# Nanobody design against an Aeromonas CopG-family protein

An isoleucine on a β-strand stood out among the charged side chains of the site examined here. The target was a ribbon-helix-helix protein of the CopG family from Aeromonas, possibly a single domain of it, and the binder was a 121-residue nanobody.

Target sequence: MKLSTKQIRLHKLAILLCDGAEVKSERIMAELECSAPTFTRTLREFKEEYGAEVAYKKASQSYVLINKGVIISQDIEQMKQRLLENKKENNNVVNIAKPQKKSISVSIDFKLSKQLNKVAMELNATRSEIIEVLIRNFGSKEQLSKIFEDAA

Starting nanobody: QVQLVESGGGLVQAGGSLRLSCAASGFTGRIMIFHWYRQAPGKEREWVAAINVSDGSTHYADSVKGRFTISRDNAKNTVYLQMNSLKPEDTAVYYCNVIEKPPPEEYEDYWGQGTQVTVSS

Backbone model:
Amino acid sequence: MKLSTKQIRLHKLAILLCDGAEVKSERIMAELECSAPTFTRTLREFKEEYGAEVAYKKASQSYVLINKGVIISQDIEQMKQRLLENKKENNNVVNIAKPQKKSISVSIDFKLSKQLNKVAMELNATRSEIIEVLIRNFGSKEQLSKIFEDAA
Amino acid sequence: QVQLVESGGGLVQAGGSLRLSCAASGFTGRIMIFHWYRQAPGKEREWVAAINVSDGSTHYADSVKGRFTISRDNAKNTVYLQMNSLKPEDTAVYYCNVIEKPPPEEYEDYWGQGTQVTVSS
């Protein structure tokens, strides 16, 4: 079963915190590959999903799992396995070469830029993720040709 | 003021045992979790063990599992680290750390001054 982006982040967070060691916020965000706002929301979801309690240590900028809630050791092992299976599946689909993000520069209308930012914020996604979804779903020559015809 | 007083460090031969103690006092809220950390010369501070006060669960770094045991005196806010089968690699300053939940509801952590453990070969 393919994991959603939210499920991947929740599994990674549980695995990072499960042994009770403190984990720096920078390391968590790096492992989850997310922004600070996304991490904050993931932490809230983690607490709600599992009934967990997490402390923030201000001086070390670190997080410590205080109460596991409903998480047991078997759940952690299952999460590790699900992440490994999901990684292999994604590698088989997208791992043709050394895949990298590529920076591009575009100029777009100011109103569309504001709309892009608003949608990204409402969906708790990056602008790049929104653009990628749009291209994936609406970026074919056939689709775009029809849209250009209708707009004319 | 929360104060942590560590004791029990010293010099011991490899294969020997030591028991560290950490007494916490002066807290205004609920103590949530005790940690032991250690720092060897020239290395970053390393987490060693934890005991959760609410459910008594314990957790250990892989490097000490099976050799070290963290425990707590239920009647006192004192935590212990029983260190068995000590190795020269266990030589470090050992620090007690506690997380408190004082009113109104932000977690605070406190550190002891540390106690030296030296394991000779």
């Amino acid at each position: 079963m393919k994991l959603s982006t939210k499920q991947i982040r929740l599994h990674k967070l549980a695995i990072l915190l499960c042994d009770g060691a403190e984990v720096k916020s920078e390391r968590i965000m790096a492992e989850l590959e997310c922004s600070a706002p996304t991490f904050t929301r993931t932490l809230r979801e983690f607490k709600e999903e599992y009934g967990a309690e997490v402390a923030y240590k201000k001086a070390s900028q670190s997080y410590v799992l205080i109460n596991k809630g409903v998480i047991i050791s078997q759940d952690i092992e299952q999460m590790k396995q699900r992440l490994l299976e999901n990684k292999k599946e994604n590698n088989n689909v997208v791992n043709i070469a050394k895949p990298q993000k590529k920076s591009i520069s575009v100029s777009i209308d100011f109103k569309l830029s504001k709309q892009l930012n608003k949608v990204a914020m409402e969906l708790n996604a990056t602008r790049s993720e929104i653009i990628e979804v749009l291209i994936r779903n609406f970026g074919s020559k056939e689709q775009l040709s029809k849209i250009f015809e209708d707009a004319a | 003021q929360v104060q942590l007083v560590e004791s029990g460090g010293g010099l011991v031969q490899a294969g020997g045992s030591l028991r560290l103690s950490c007494a916490a006092s002066g807290f205004t809220g609920r103590i949530m979790i005790f940690h032991w950390y250690r720092q060897a010369p020239g290395k970053e501070r390393e987490w060693v063990a934890a005991i959760n006060v609410s459910d008594g669960s314990t957790h250990y770094a892989d490097s000490v599992k099976g050799r070290f045991t963290i425990s707590r005196d239920n009647a006192k806010n004192t935590v212990y680290l029983q260190m068995n089968s000590l190795k020269p690699e266990d030589t470090a300053v050992y620090y007690c750390n506690v997380i408190e939940k004082p009113p109104p509801e932000e977690y605070e952590d406190y550190w002891g001054q540390g106690t030296q453990v030296t394991v000779s070969s």

Binding was never measured, and all structures and outcomes were computed predictions. Residues were numbered sequentially along each chain, without an antibody numbering scheme. Each mutant was built on and compared with the best design so far, called the reference. The first reference was the starting nanobody, which could not be placed on the target with confidence.

Mutant 1. Status of N52K+Y107W: predicted affinity diminished versus the reference. The edits put a positive charge in CDR2 and a larger aromatic ring in CDR3. Neither design had a reliable placement on the target, so contacts could not explain the decline, and the starting nanobody remained the reference.

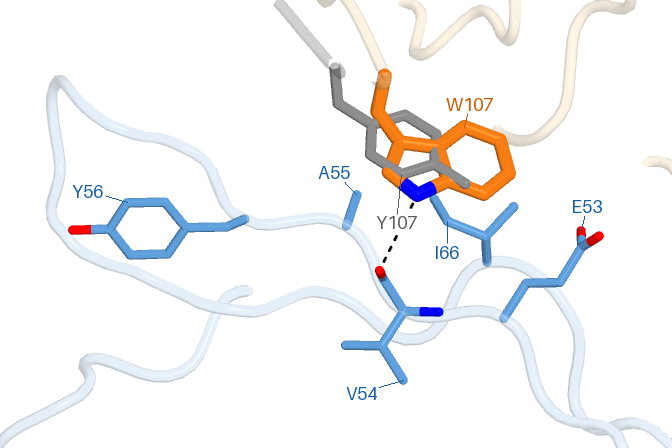
Y107W with target Glu53, Ala55 and Ile66, showing the old side chain in gray, the new one in orange and target residues in blue. Dashes in these pictures mark polar contacts in a single prediction; some don't hold up in repeat predictions, and the text doesn't count them.

Mutant 2. With N52L, the binder's predicted hold on the target tightened greatly. A defined complex emerged, in which the new CDR2 leucine rested against target Lys68. Leucine is close to asparagine in size but nonpolar, and it probably suited the hydrocarbon stretch of the lysine and its surroundings better than an amide did. This mutant became the reference.

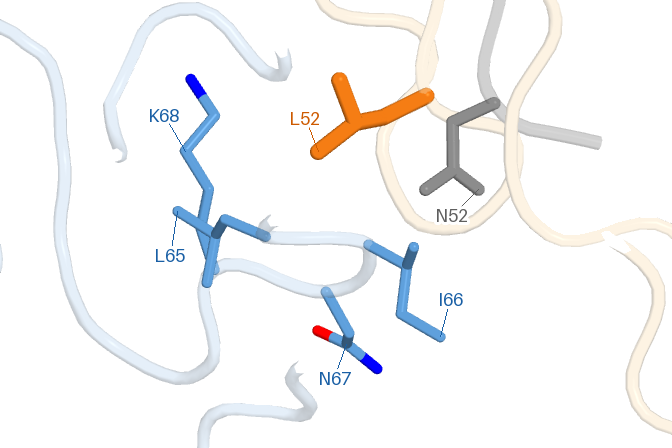
N52L with target Leu65, Ile66, Asn67 and Lys68.

Mutant 3. By the model's reckoning, M32A+S57N was a much weaker binder than the reference. Met32 in CDR1 had lain against target Ile66, and Ser57 in CDR2 had hydrogen-bonded to target Lys68. After the edits, the binder had no dependable placement. Either the loss of nonpolar surface at 32 or the bulkier polar group at 57 could have been responsible, and both edits were dropped.

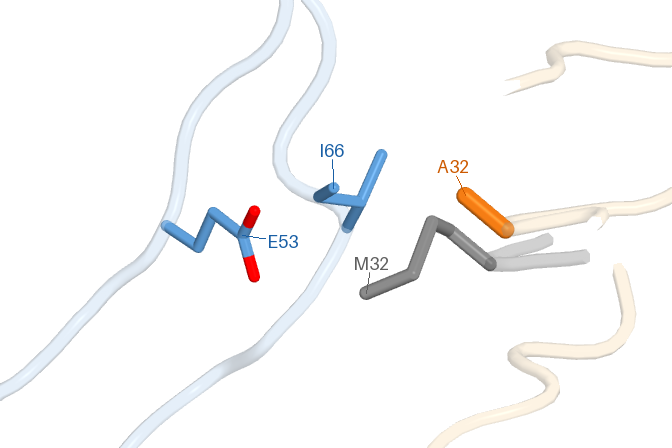
M32A with target Glu53 and Ile66.

Mutant 4. For L52S+S54L, the computed strength of binding shrank sharply. In CDR2, Leu52 had leaned on target Lys68, while Ser54 had only grazed target Ile66, Asn67 and Lys68. The mutant gave no well-defined complex and was discarded. A leucine two positions along apparently could not stand in for Leu52, although it may also have done harm of its own.

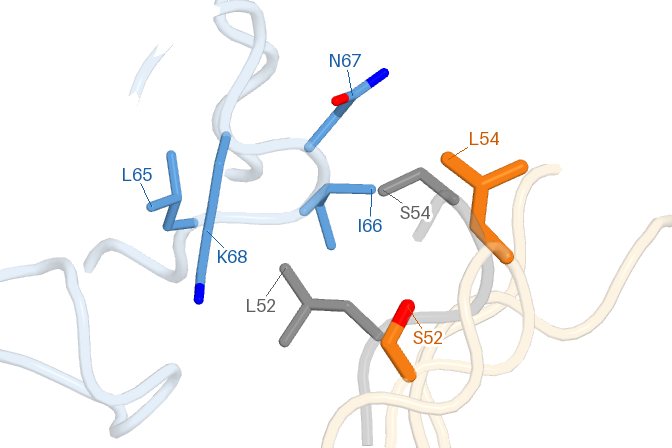
L52S+S54L with target Leu65, Ile66, Asn67 and Lys68.

Mutant 5. With S57V in place, the binder was expected to bind the target far worse. Valine removed the CDR2 hydroxyl at a position that had hydrogen-bonded to target Lys68, and the binder's placement became uncertain. This single edit suggested that the position needed serine's polarity, its small size or both. Ser57 was retained.

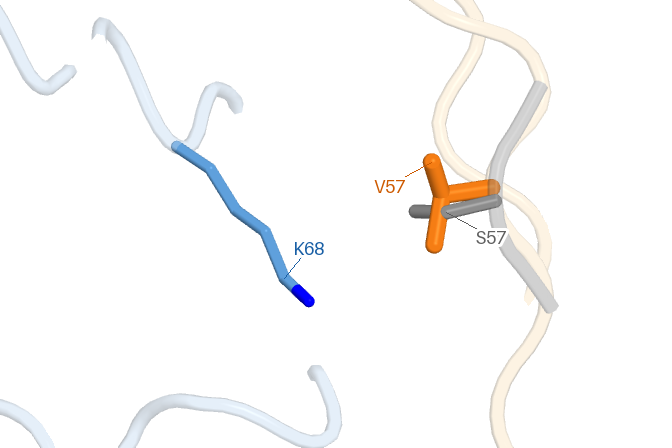
S57V with target Lys68.

Mutant 6. Once S57T+Y107A was introduced, the modelled interaction weakened severely. Binder Ser57 had bonded to target Lys68, and Tyr107 in CDR3 had hydrogen-bonded to target Glu53 while covering target Ala55 and Ile66. Threonine kept a hydroxyl but added a branch, whereas alanine gave up both ring and hydroxyl. No reliable complex remained to tell their effects apart, and the pair was rejected.

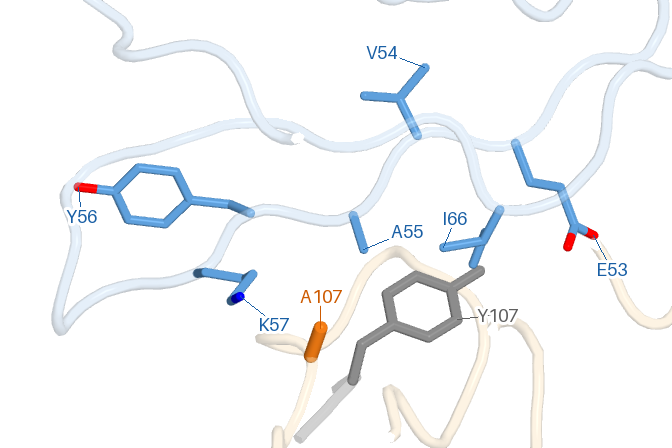
Y107A with target Glu53, Ala55, Lys57 and Ile66.

Mutant 7. Status of I99Y+K101Y: predicted affinity fell far below that of the reference. In CDR3, Ile99 had sat on target Ala55, Val64 and Ile66, and Lys101 had formed a salt bridge with target Glu53. The double tyrosine mutant could not be placed reliably and was dropped. Crowding of the nonpolar patch and loss of the charge pair were both plausible causes.

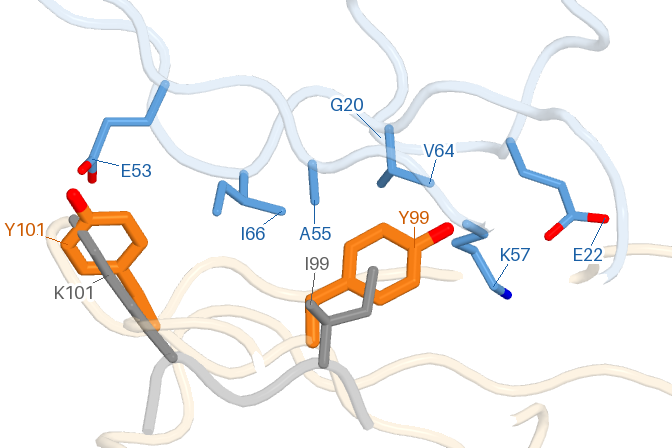
I99Y+K101Y laid onto the reference's pose, with target Glu53, Ala55, Val64 and Ile66.

Mutant 8. With D55A, the binder's predicted hold loosened greatly. Asp55 in CDR2 had only brushed target Lys68, yet without it the complex was no longer well defined. So slight a contact did not explain the loss, though longer-range attraction to the lysine or support of the loop's shape might have contributed. Asp55 stayed.

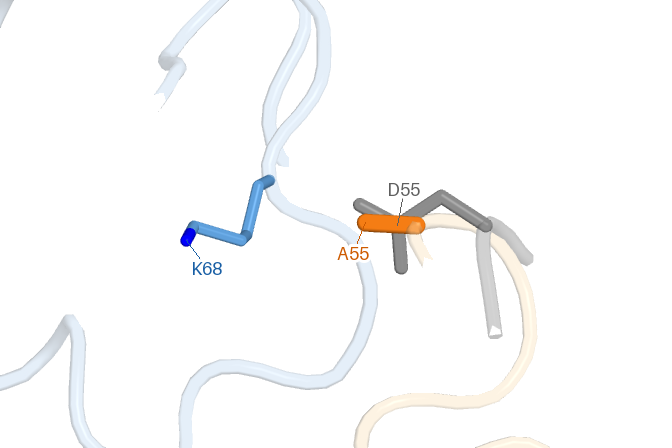
D55A with target Lys68.

Mutant 9. By the model's reckoning, M32K+I33S was a stronger binder than the reference. In CDR1, Lys32 kept methionine's packing against target Ile66 and added a salt bridge to target Glu53. Ile33 had lain against target Gly20 and Ile66, whereas Ser33 only skimmed the latter. Elsewhere, framework Tyr37 gained contact with target Glu22 and a hydrogen bond to target Lys57, and framework Trp47 moved from target Asp19 to Gly20. Binder His35 lost its hydrogen bond to the target's Gly20 backbone, and binder Leu52 left target Lys68. Lysine's nonpolar stem and charged tip seemed well matched to the site, but neither edit was tested alone. Both were carried forward.

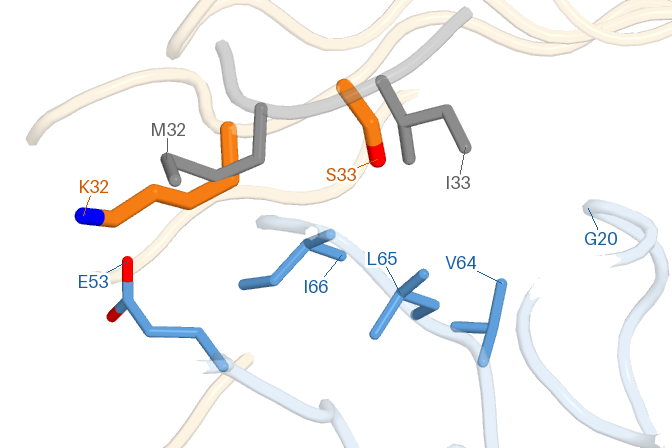
M32K+I33S with target Gly20, Glu53 and Ile66.

Mutant 10. For H59Y, the computed strength of binding grew. His59 in CDR2 had hydrogen-bonded to the backbone of target Cys18 and rested on target Asp19 and Gly20. Tyrosine gave up that bond but lay against all three residues. Binder Leu52 also gained packing with target Asn67, and binder Ser57 with target Lys68. A broader ring over this helix end and loop was probably worth more than the hydrogen bond. This mutant became the reference.

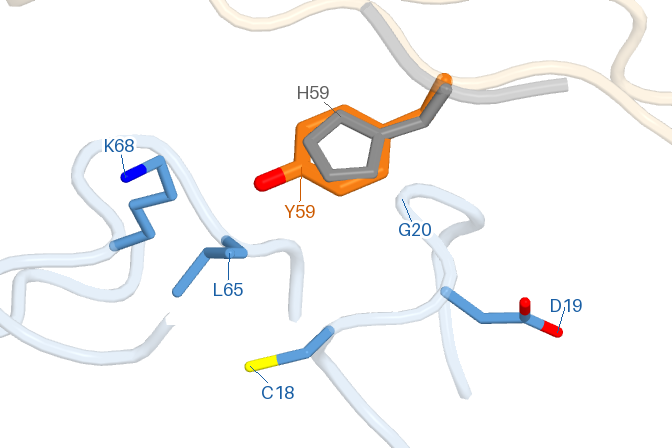
H59Y with target Cys18, Asp19, Gly20 and Lys68.

Mutant 11. With H35T+S54T in place, the binder was expected to bind the target worse. His35 in CDR1 had lightly touched target Gly20 and Val64, while the shorter threonine made no lasting contact. Thr54 in CDR2 met target Asn67 just as serine had, and binder Ile99 gained contact with target Lys57. These small changes did not clearly explain the decline, and neither edit was kept.

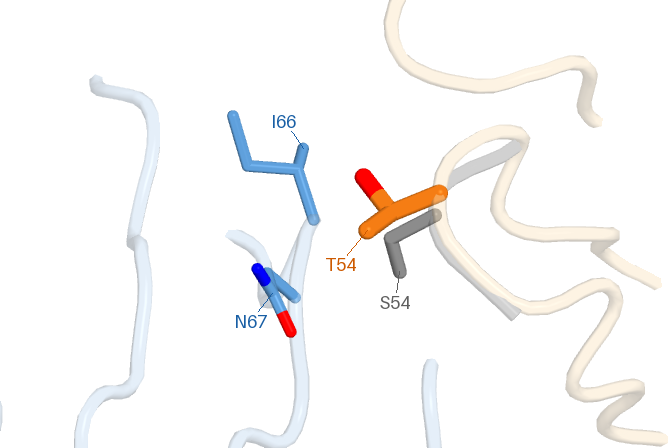
S54T with target Ile66 and Asn67.

Mutant 12. Once A50L+Y59I was introduced, the modelled interaction weakened. In CDR2, Leu50 pressed on target Gly20, which alanine had hardly reached. Ile59 also touched that glycine but lost tyrosine's coverage of target Cys18 and Asp19. Binder Ser54 came away from target Asn67, and a salt bridge between binder Asp55 and target Lys68 disappeared. Branched aliphatic side chains seemed a poor substitute for a flat ring here, although the edits were not separated. The reference stood.

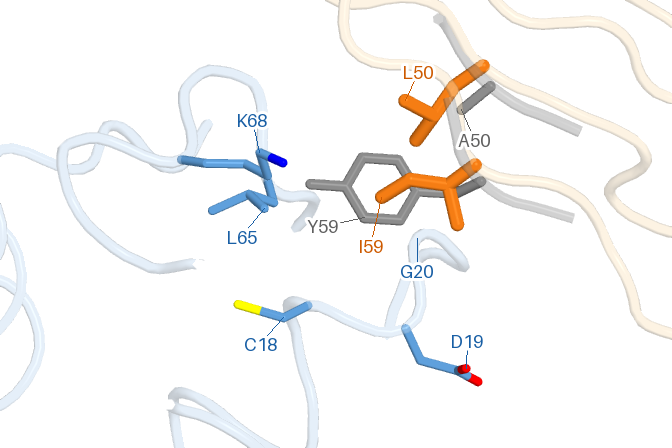
A50L+Y59I with target Cys18, Asp19, Gly20 and Lys68.

Mutant 13. Status of Y107W+D109Q: predicted affinity diminished steeply versus the reference. In CDR3, Tyr107 had engaged target Glu53, Ala55 and Ile66, and Asp109 had packed against target Lys57 and formed a salt bridge with it. The mutant had no trustworthy placement and was discarded. Tryptophan was bulkier and lacked the hydroxyl, while glutamine lacked the charge, so either could have done the damage.

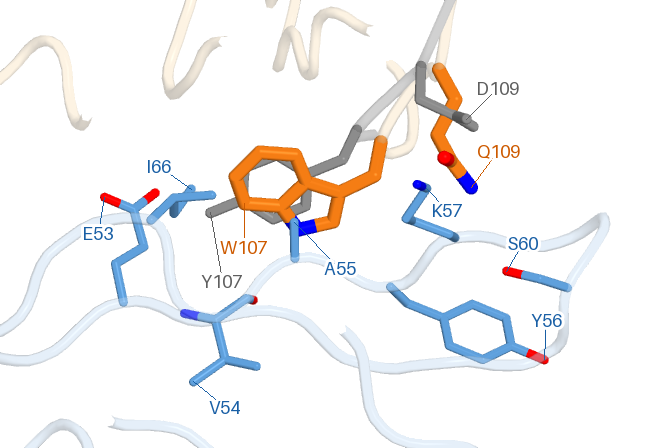
Y107W+D109Q laid onto the reference's pose, with target Glu53, Ala55, Lys57 and Ile66.

Mutant 14. With L52V, the binder's predicted hold became far looser. In this reference, Leu52 in CDR2 spanned target Leu65, Ile66 and Asn67, but valine reached only Ile66. Binder Ser54, Ser57 and Ile99 also lost their packing with target Asn67, Lys68 and Ala55, respectively. Nonpolar character alone was apparently insufficient without leucine's reach and shape, and Leu52 was retained.

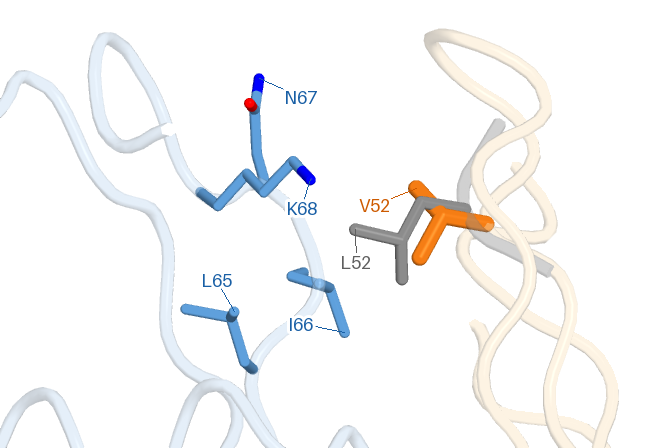
L52V with target Leu65, Ile66, Asn67 and Lys68.

Mutant 15. By the model's reckoning, Y107I was a much weaker binder than the reference. Isoleucine at this CDR3 position still met target Ala55 but lost both the hydrogen bond to target Glu53 and the packing with target Ile66. The binder shifted on the target, and its Ser54 parted from target Asn67. Tyrosine probably suited the position because it could cover a nonpolar patch and reach an acid at once. The edit was dropped.

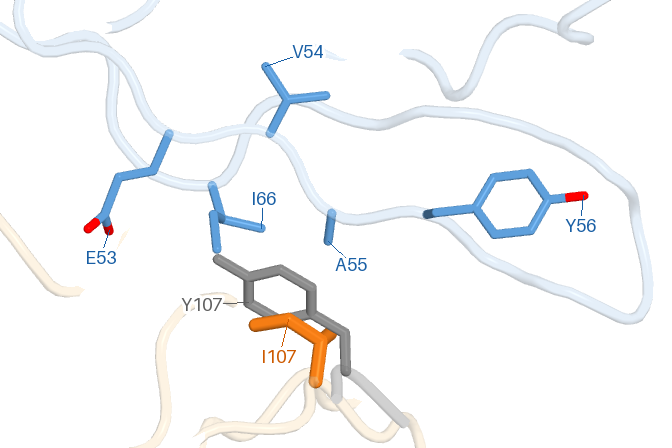
Y107I with target Glu53, Ala55 and Ile66.

Mutant 16. For S54G+K101R, the computed strength of binding stayed about the same. Lys101 in CDR3 had no persistent contact in this reference, whereas arginine formed a salt bridge with target Glu53. Gly54 in CDR2 kept only a trace of serine's contact with target Asn67. Binder Asp55 traded its salt bridge with target Lys68 for a hydrogen bond to that residue's backbone, and binder Ile99 and Tyr107 lost packing with target Ala55 and Ile66, respectively. Gains and losses may have cancelled, and the reference was unchanged.

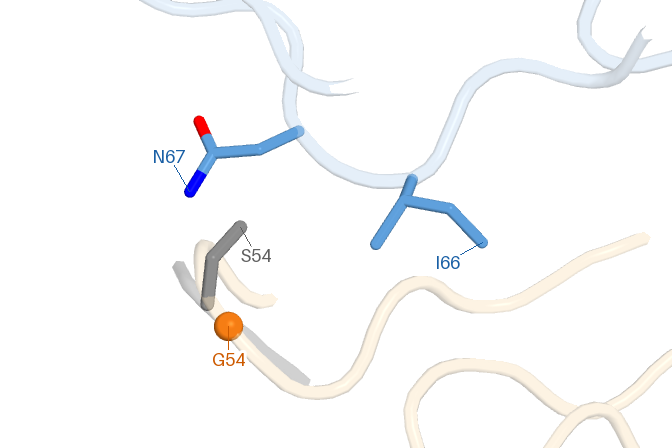
S54G with target Ile66 and Asn67.

Mutant 17. With Y59F+P102V in place, the binder was expected to bind the target better. Phe59 in CDR2 still covered target Cys18, Asp19 and Gly20 and also reached target Lys68. That lysine gained a hydrogen bond from binder Ser57 and lost its salt bridge with binder Asp55, while binder Ile99 gained contact with target Lys57. Neither proline nor valine at 102 touched the target consistently, although an effect on the shape of CDR3 remained possible. The tyrosine hydroxyl appeared dispensable, but the gain could not be assigned to one edit. Both were kept.

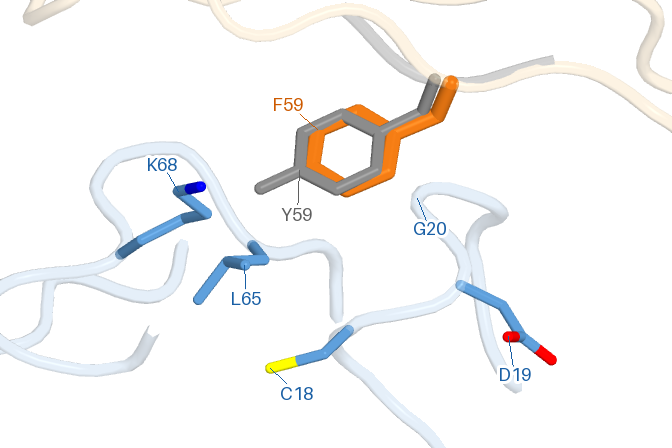
Y59F with target Cys18, Asp19, Gly20 and Lys68.

Mutant 17 was the best design overall. It differed from the start by M32K+I33S+N52L+H59F+P102V and was predicted to bind far better, with a confidently modelled interface.

Final nanobody: QVQLVESGGGLVQAGGSLRLSCAASGFTGRIKSFHWYRQAPGKEREWVAAILVSDGSTFYADSVKGRFTISRDNAKNTVYLQMNSLKPEDTAVYYCNVIEKVPPEEYEDYWGQGTQVTVSS

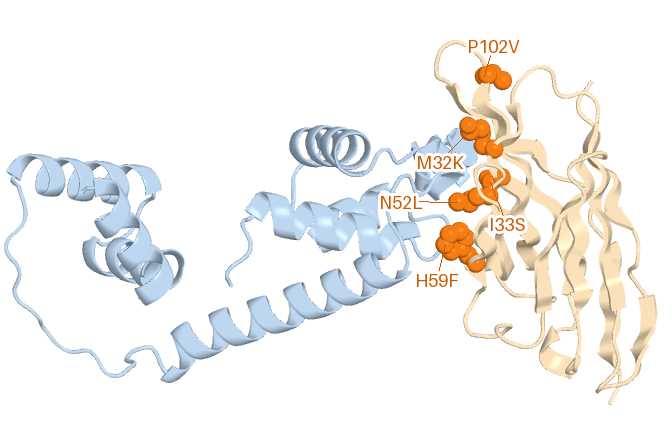
The whole final complex, with the target in pale blue, the binder in pale orange and side chains that differ from the start as orange spheres.

The predictions favored a binder that covered the nonpolar strand surface around target Ile66 and paired with the charges at its rim. Binder Leu52, Ile99, Tyr107 and the stem of Lys32 all converged on that isoleucine. Single edits supported leucine at 52 over asparagine or valine, and tyrosine at 107 over isoleucine. Over target Cys18 to Gly20, the predictions favored a six-membered aromatic ring at binder position 59, with framework Trp47 covering target Gly20 and Ala21.

At the rim of the final model, target Glu53 was met by binder Lys32, Lys101 and Tyr107, pointing to long basic side chains and a hydrogen-bond donor on that side. Target Lys57 took an acid, binder Asp109, along with hydrogen bonds from binder Asn97 and Tyr37, the latter also bonding to target Glu22. Near target Lys68, the binder did best with serine at 57 and aspartate at 55, although the aspartate made no steady contact in the final complex.

The clearest changes to avoid were a shorter side chain at binder position 52, valine at 57, alanine at 55 and loss of the tyrosine at 107. On the weaker evidence of paired edits, the predictions also disfavored alanine at 32, an aliphatic residue at 59, tyrosines at 99 and 101, and loss of the charge at 109.